# Minibinder design against a Spiroplasma thiazole biosynthesis protein

The starting design is a helical minibinder of 63 residues, and the prediction finds no reliable position for it on the target. That target is the 4-methyl-5(B-hydroxyethyl)-thiazole monophosphate biosynthesis protein from Spiroplasma, or possibly one domain of it.

Target sequence: MANVAVFLANGFEETEMVATVDVIRRAESKFKGSFPIVDLVSITDKIQVIGGHNITINADKTISEINFDNYDCFILPGGVPGVPNLMESEVLMKNLKEQASKDKVMAAICAAPQILGKLGLVDNVEVTHYPGSDEFLDKAVKKPHYRAIADGNIITGCSIGGALHFGLQIVDHFTSTEQMLEIQQSLVLNE

Starting design: QEEERKENEAQELFWKLEDVQLRAKGKEELIEKAEKILEKVKELGLEDDKELIEDIREVIAKA

Predicted starting complex, target first:
């Protein structure tokens, strides 16, 4: 059981966000109570957030409207300038560091794992990331050939091509491998 | 052309290693499937890909 917050900055990668949320919400639909809250949270003062490919998404809340303590999992989508815009939010960065000290799950995909590196959360942690987007990841154990990887409370994904696997890693963390595999089957990821 | 083939085949083996770690139903199955991937490395002439071999051996060692 986990409450999830997904943080949206202007310029976020729309596909990464939608694929991840879709997978998590499929898990809630099939296993009622597994993810009772999945909030899209704008880091701005507006509900409307424009992605990096000009798709506008209505968030559920703004960052000023949430209590970070109410969430178990914090998800950072990729995208440029989305990731720089997330890093520039002092409110977001301070609260994520505080929540990480409470053993909350931090999940980041594509260029966003650099945020976890900047927060000092990935020393000796296995991570994947978008090729070349590894600023602040010098102390991480980089696994660039993986679509997604979980190491303790840190979950990372490589890019759009790994977004479904990133969502599945989050589902696996908070449910079971058996339940995650049922979700994976429904996605028709023929492997 | 040879370099590109090796890169593609290595990437496919990395994805298979990823999948085995998610899907194996216990230590014995994980080790068995990871060792089969290591055998495939030899069959495909990928013995000089140190990163791939290290990752496979790490999976076996951690099981």
């Amino acid at each position: 059981m986990a409450n999830v917050a997904v943080f949206l900055a202007n310029g976020f990668e729309e596909t990464e966000m939608v694929a991840t949320v879709d997978v998590i919400r499929r898990a809630e639909s099939k296993f009622k109570g597994s993810f009772p809250i999945v909030d899209l949270v704008s880091i701005t003062d507006k509900i409307q957030v424009i992605g990096g490919h000009n798709i506008t998404i209505n968030a559920d809340k703004t960052i000023s409207e949430i209590n970070f303590d109410n969430y178990d999992c914090f998800i950072l989508p990729g995208g440029v300038p989305g990731v720089p815009n997330l890093m520039e939010s002092e409110v977001l960065m301070k609260n994520l560091k505080e929540q990480a000290s409470k053993d909350k799950v931090m999940a980041a995909i594509c260029a966003a794992p650099q945020i976890l590196g900047k927060l000092g959360l990935v020393d000796n942690v296995e991570v994947t990331h978008y090729p070349g987007s590894d600023e602040f990841l010098d102390k991480a154990v980089k696994k660039p050939h993986y679509r997604a990887i979980a190491d303790g409370n840190i979950i990372t994904g490589c890019s759009i091509g790994g977004a479904l696997h990133f969502g599945l890693q989050i589902v696996d963390h908070f449910t079971s491998t058996e339940q995650m595999l049922e979700i994976q089957q429904s996605l028709v990821l023929n492997e | 052309q040879e370099e590109e083939r090796k890169e593609n085949e290595a990437q496919e083996l990395f994805w298979k290693l990823e999948d085995v770690q998610l899907r194996a139903k216990g230590k014995e199955e994980l080790i068995e499937k990871a060792e089969k991937i290591l055998e495939k490395v030899k069959e495909l002439g990928l013995e000089d890909d140190k990163e791939l071999i290290e990752d496979i051996r790490e999976v076996i060692a951690k099981a």

All structures and binding changes here are computed, not measured at the bench. Each step makes replacements in the parent, the best design so far, and is compared with it. Replacements always name binder residues.

## W15N and L22M

With W15N and L22M applied, predicted binding is enhanced, and the variant becomes the parent. Helix 1 now has a defined place. N15 rests against target R147 and hydrogen-bonds to it through its own backbone, while M22 lies against target L168, Q169 and M180. Flexible methionine plausibly suits this largely nonpolar patch, but the gain cannot be assigned to either replacement alone.

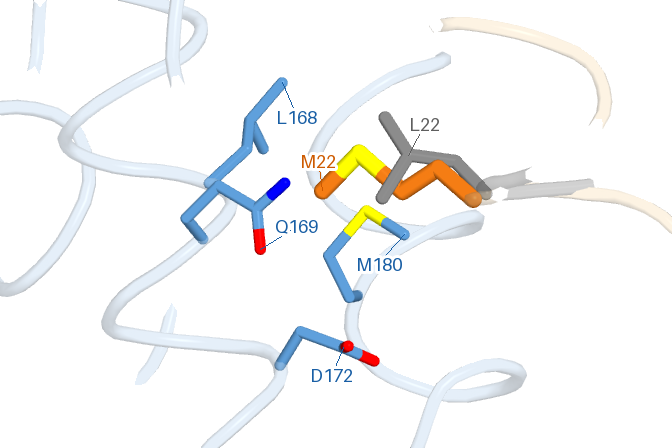
L22M beside target L168, Q169 and M180, with the old side chain gray, the new one orange and target residues blue. Dashes in these pictures mark polar contacts in a single prediction; the description keeps to bonds found in a majority of the models.

## E18D and D55Y

Against the parent, the E18D and D55Y variant is predicted to bind far more weakly, and it is dropped. In the parent, E18 on helix 1 forms a salt bridge with target R147 and hydrogen-bonds to the backbone of R147 and A148. D55 on helix 3 pairs with target K143. The variant cannot be placed reliably, perhaps because aspartate is too short to reach that backbone, or because tyrosine lacks the charge to pair with K143.

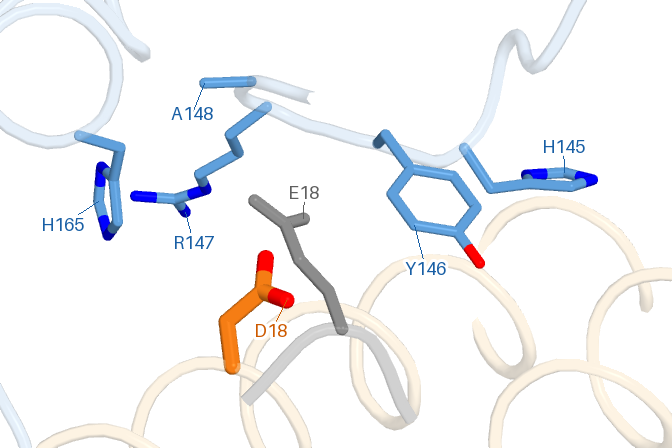
E18D near target Y146, R147 and A148.

## Q21R and R23Q

Introducing Q21R and R23Q raises predicted binding, and both helix 1 replacements are kept. R21 retains the glutamine's hydrogen bond to target Y146, adds a salt bridge to E126 and lies along Y146 and I149. Q23 touches target L181, as the arginine does, and adds a hydrogen bond to Q184. These gains appear to outweigh a lost hydrogen bond between binder Q11 and target H145.

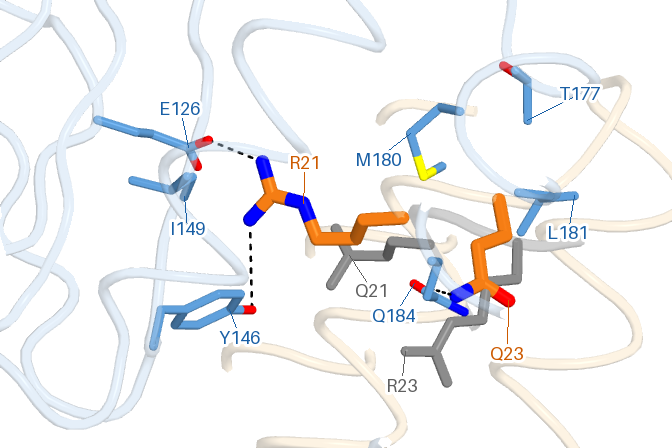
Q21R and R23Q with target E126, Y146, I149, L181 and Q184.

## D19S and R21K

Carrying D19S and R21K, the binder is expected to engage the target far less readily, so the parent stays. Its D19 forms a salt bridge with target R147, despite sitting near acidic E191, and serine cannot replace that bridge. Lysine keeps the charge of R21 but lacks its flat, hydrogen-bonding head, which may matter beside target E126 and Y146. Either change could explain why the variant has no settled position.

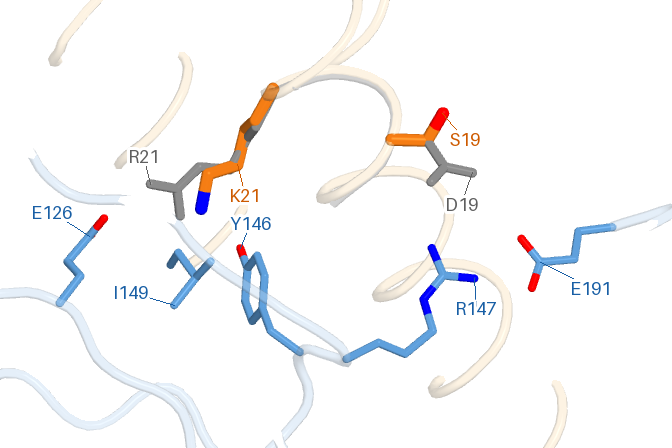
D19S and R21K with target E126, Y146, R147 and E191.

## D55F and K62R

With D55F and K62R applied, modelled binding is sharply reduced, and neither is kept. Helix 3 of the parent forms salt bridges from D55 to target K143 and from K62 to target E126, whereas the variant's placement is uncertain. Arginine preserves the positive charge, so suspicion falls more on exchanging D55 for an aromatic ring, though that is never tested alone.

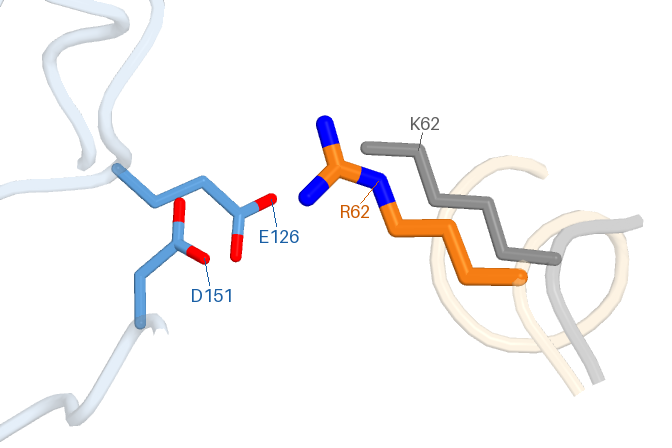
K62R beside target E126 and D151.

## Q23G and E51Q

The Q23G and E51Q variant is computed to bind much more weakly than the parent and is discarded. Glycine removes the side chain that meets target L181 and Q184, and it may also loosen helix 1. On helix 3, E51 hydrogen-bonds to target H145, which glutamine could in principle still do. Without a dependable model of the complex, the cause remains open.

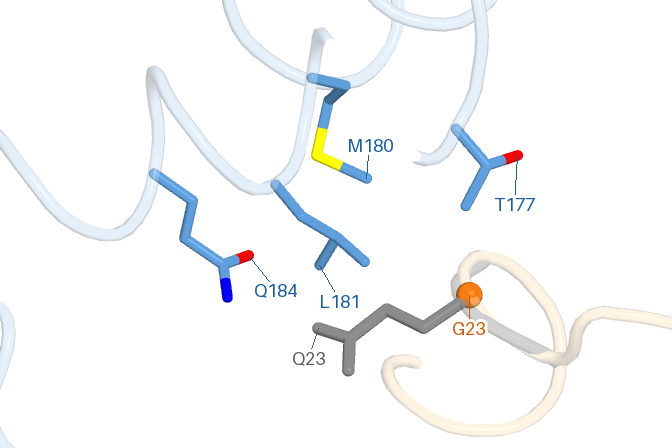
Q23G near target M180, L181 and Q184.

## N15I and K62W

Introducing N15I and K62W greatly lowers predicted binding, leaving the parent unchanged. Isoleucine puts a branched, nonpolar group where N15 meets target R147, and tryptophan gives up the K62 salt bridge to target E126. Both bring hydrophobic side chains to charged partners, a plausible reason that no clear docking emerges.

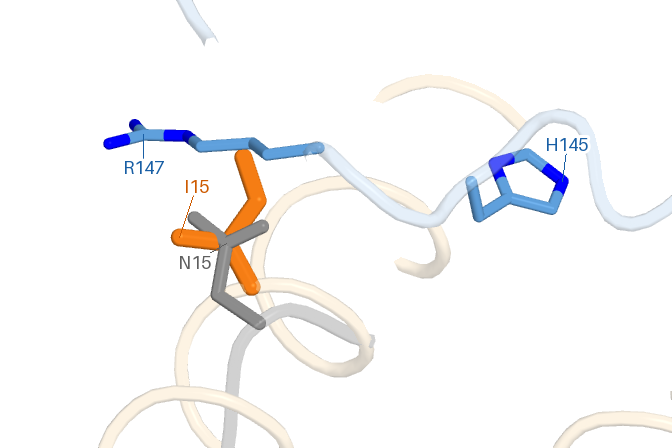
N15I beside target H145 and R147.

## F14H and E58F

Bearing F14H and E58F, the binder is predicted to bind more readily and becomes the parent. H14 on helix 1 leans on target H145, just as phenylalanine does. On helix 3, E58 pairs with target K143 but also lies near acidic E126, while F58 rests across E126, V141 and K143. Trading repulsion for surface contact may help, although F14H could contribute too. Binder Q11 regains its hydrogen bond to H145, while R21 and D55 now lie near like charges, target K143 and E126 respectively.

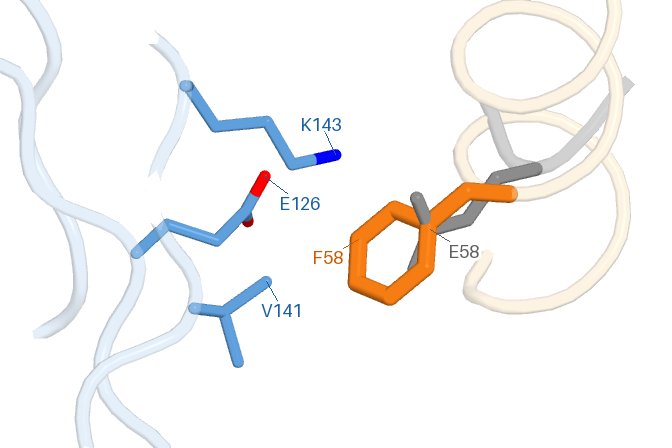
E58F with target E126, V141 and K143.

## E18K and R21E

With E18K and R21E applied, expected binding falls steeply, and the parent is retained. Each replacement reverses the charge in a salt bridge, E18 with target R147 and R21 with target E126. In the parent's arrangement like charges would then face each other, which probably explains the loss of a defined binding mode.

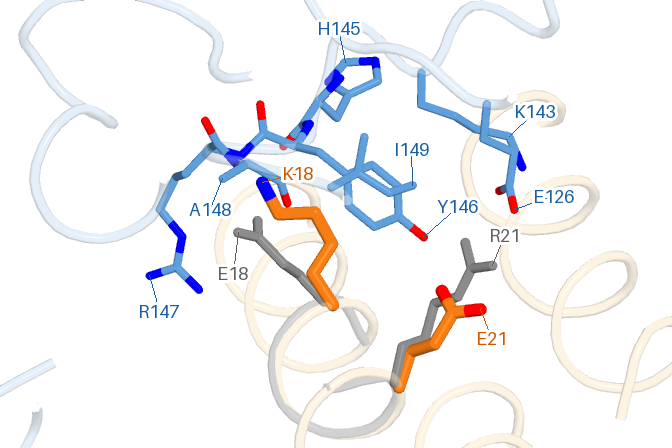
E18K and R21E with target E126, Y146 and R147.

## N15W and F58R

Compared with the parent, the N15W and F58R variant has weaker predicted binding and is set aside, though it still docks. W15 stays against target R147, but the asparagine's backbone hydrogen bond gives way to a bond with the target backbone at H145. R58 gains a salt bridge to target E126, yet loses the ring's packing and sits near positive K143. Either charge at position 58 thus appears to meet an unfavorable neighbor.

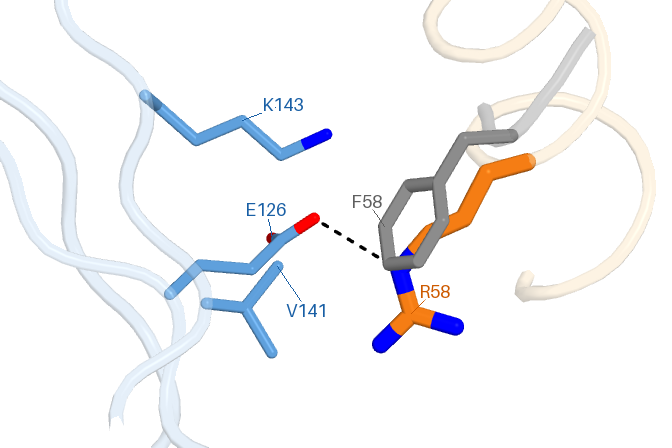
F58R with target E126, V141 and K143.

## Q11M and N15D

Introducing Q11M and N15D lowers computed binding by a wide margin, and neither carries forward. Q11 on helix 1 hydrogen-bonds to target H145, including its backbone, a role that methionine is poorly equipped to fill. Aspartate at position 15 might seem a good neighbor for target R147, so the missing glutamine is the easier explanation for the uncertain placement, though an unproven one.

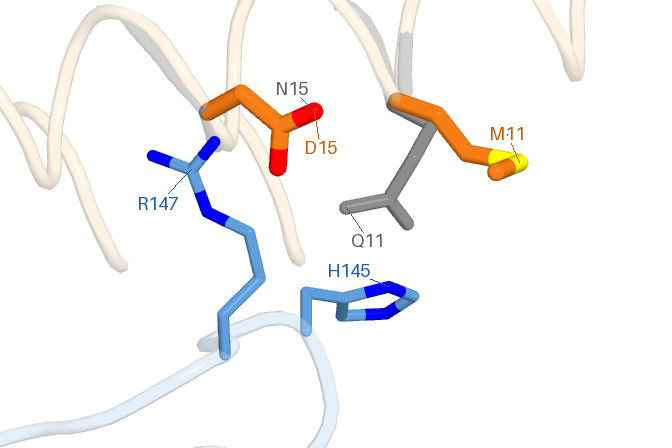
Q11M and N15D beside target H145 and R147.

## Q1S, K40E and D49N

Given Q1S, K40E and D49N, the binder is expected to bind more readily, and all three pass into the parent. Positions 1 and 49 lie in loops and position 40 in helix 2, and none touches the target consistently before or after. At the interface, binder F58 loses its contact with target K143. The contacts do not explain the gain.

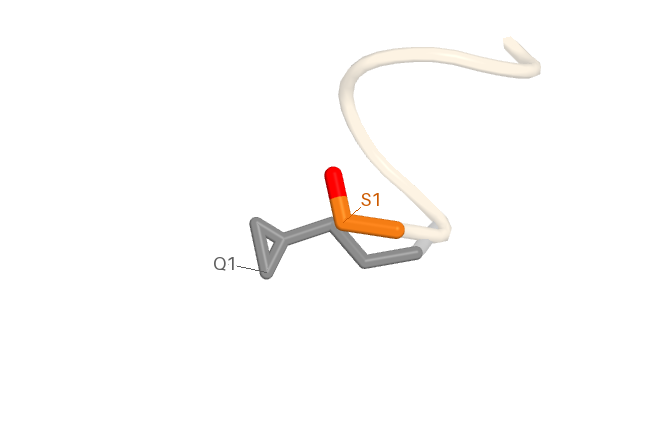
Q1S, with no target residue close enough to be drawn.

## N15D, E18S and R21I

With N15D, E18S and R21I applied, predicted binding is greatly reduced, so the parent stands. Serine lacks the reach and charge that E18 brings to target R147 and A148, and isoleucine cannot reproduce the polar bonds from R21 to target E126 and Y146. Those losses could account for the unresolved docking, whatever N15D does beside R147.

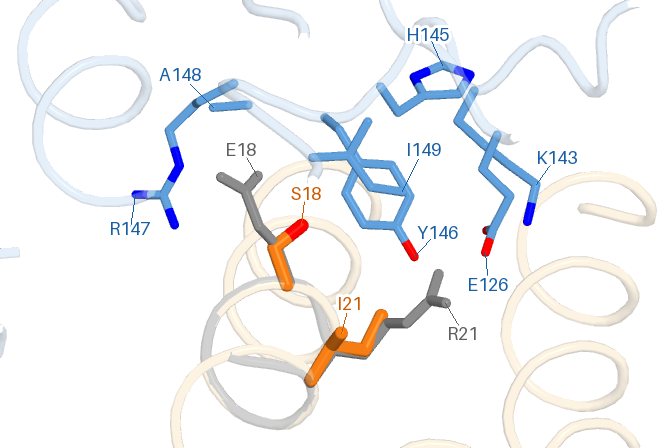
E18S and R21I with target E126, Y146, R147 and A148.

## R21Q and M22F

Next to the parent, the R21Q and M22F variant is modelled as a far weaker binder and is not kept. Glutamine forfeits the salt bridge to target E126, and a rigid ring may fit poorly where M22 meets target Q169 and M180. An earlier parent docks with Q21 while this variant has no reliable position, which hints that M22F contributes.

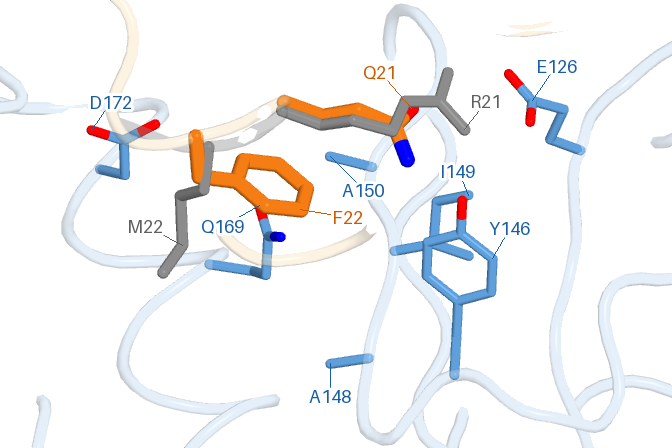
R21Q and M22F with target E126, Y146, Q169 and D172.

## E18D, D19E and Q23M

Introducing E18D, D19E and Q23M sharply lowers expected binding, and the parent remains. E18 and D19 both pair with target R147, and their replacements preserve charge while altering reach. Methionine looks compatible with target L181, which Q23 touches. The lack of a convincing complex therefore suggests that geometry around R147 matters as well as charge, although Q23M may share responsibility.

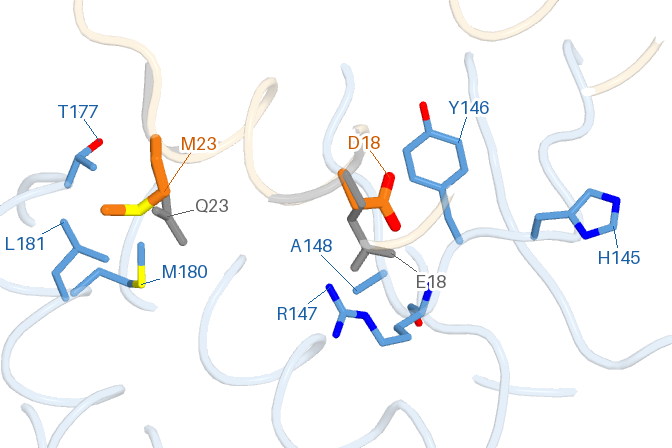
E18D and Q23M with target R147, A148, M180 and L181.

## E18Q and M22L

Carrying E18Q and M22L, the binder is predicted to bind much less readily, and both are dropped. Glutamine has the length of E18 but cannot form its salt bridge with target R147. Leucine restores the branched starting residue where methionine meets target Q169 and M180. Either could be why this variant, like the start, cannot be placed with confidence.

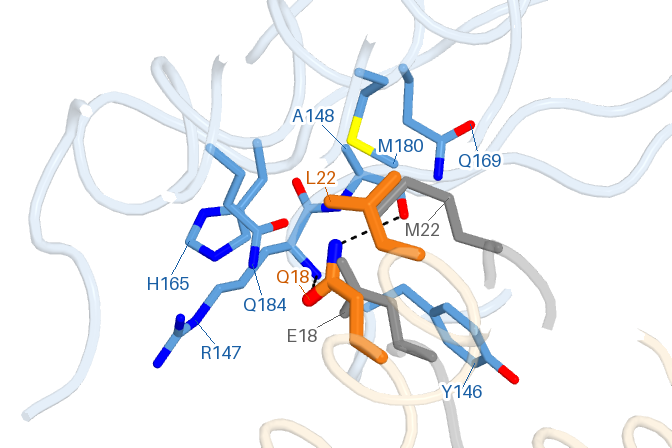
E18Q and M22L with target R147, A148, Q169 and M180.

## The resulting design

The best design carries Q1S, F14H, W15N, Q21R, L22M, R23Q, K40E, D49N and E58F. Its predicted binding is far better than that of the start, and its interface is modelled with confidence.

Final design: SEEERKENEAQELHNKLEDVRMQAKGKEELIEKAEKILEEVKELGLEDNKELIEDIRFVIAKA

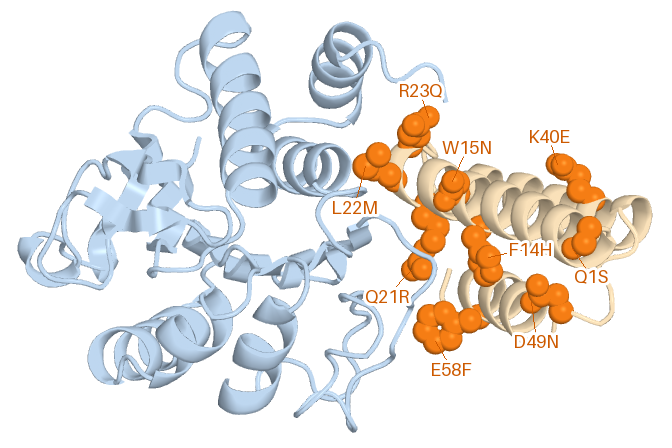
The whole complex, with the target pale blue, the binder pale orange and side chains that differ from the start as orange spheres.

## What the target wants from a binder

The predictions favor a largely polar face of helix 1 laid along target H145 to A148. Glutamate at binder position 18 reaches both the charge of R147 and the nearby backbone, supported by aspartate at 19 and small, neutral asparagine at 15. Arginine at 21 links target E126 and Y146, while glutamine at 11 and a ring at 14 meet H145. Against the target's helices, the preferred design has flexible methionine at 22 and glutamine at 23.

On helix 3, the predictions favor acids at 51 and 55 for target H145 and K143, an uncharged ring at 58 over E126 and V141, and lysine at 62 for E126 and D151.

They disfavor variants that shorten, neutralize or reverse E18, replace R21, put aromatics at 55, or swap polar contacts at 11, 15 and 62 for hydrophobic ones. The same holds for leucine or phenylalanine at 22 and glycine at 23. Because every step combines replacements, each preference at a single position remains an inference.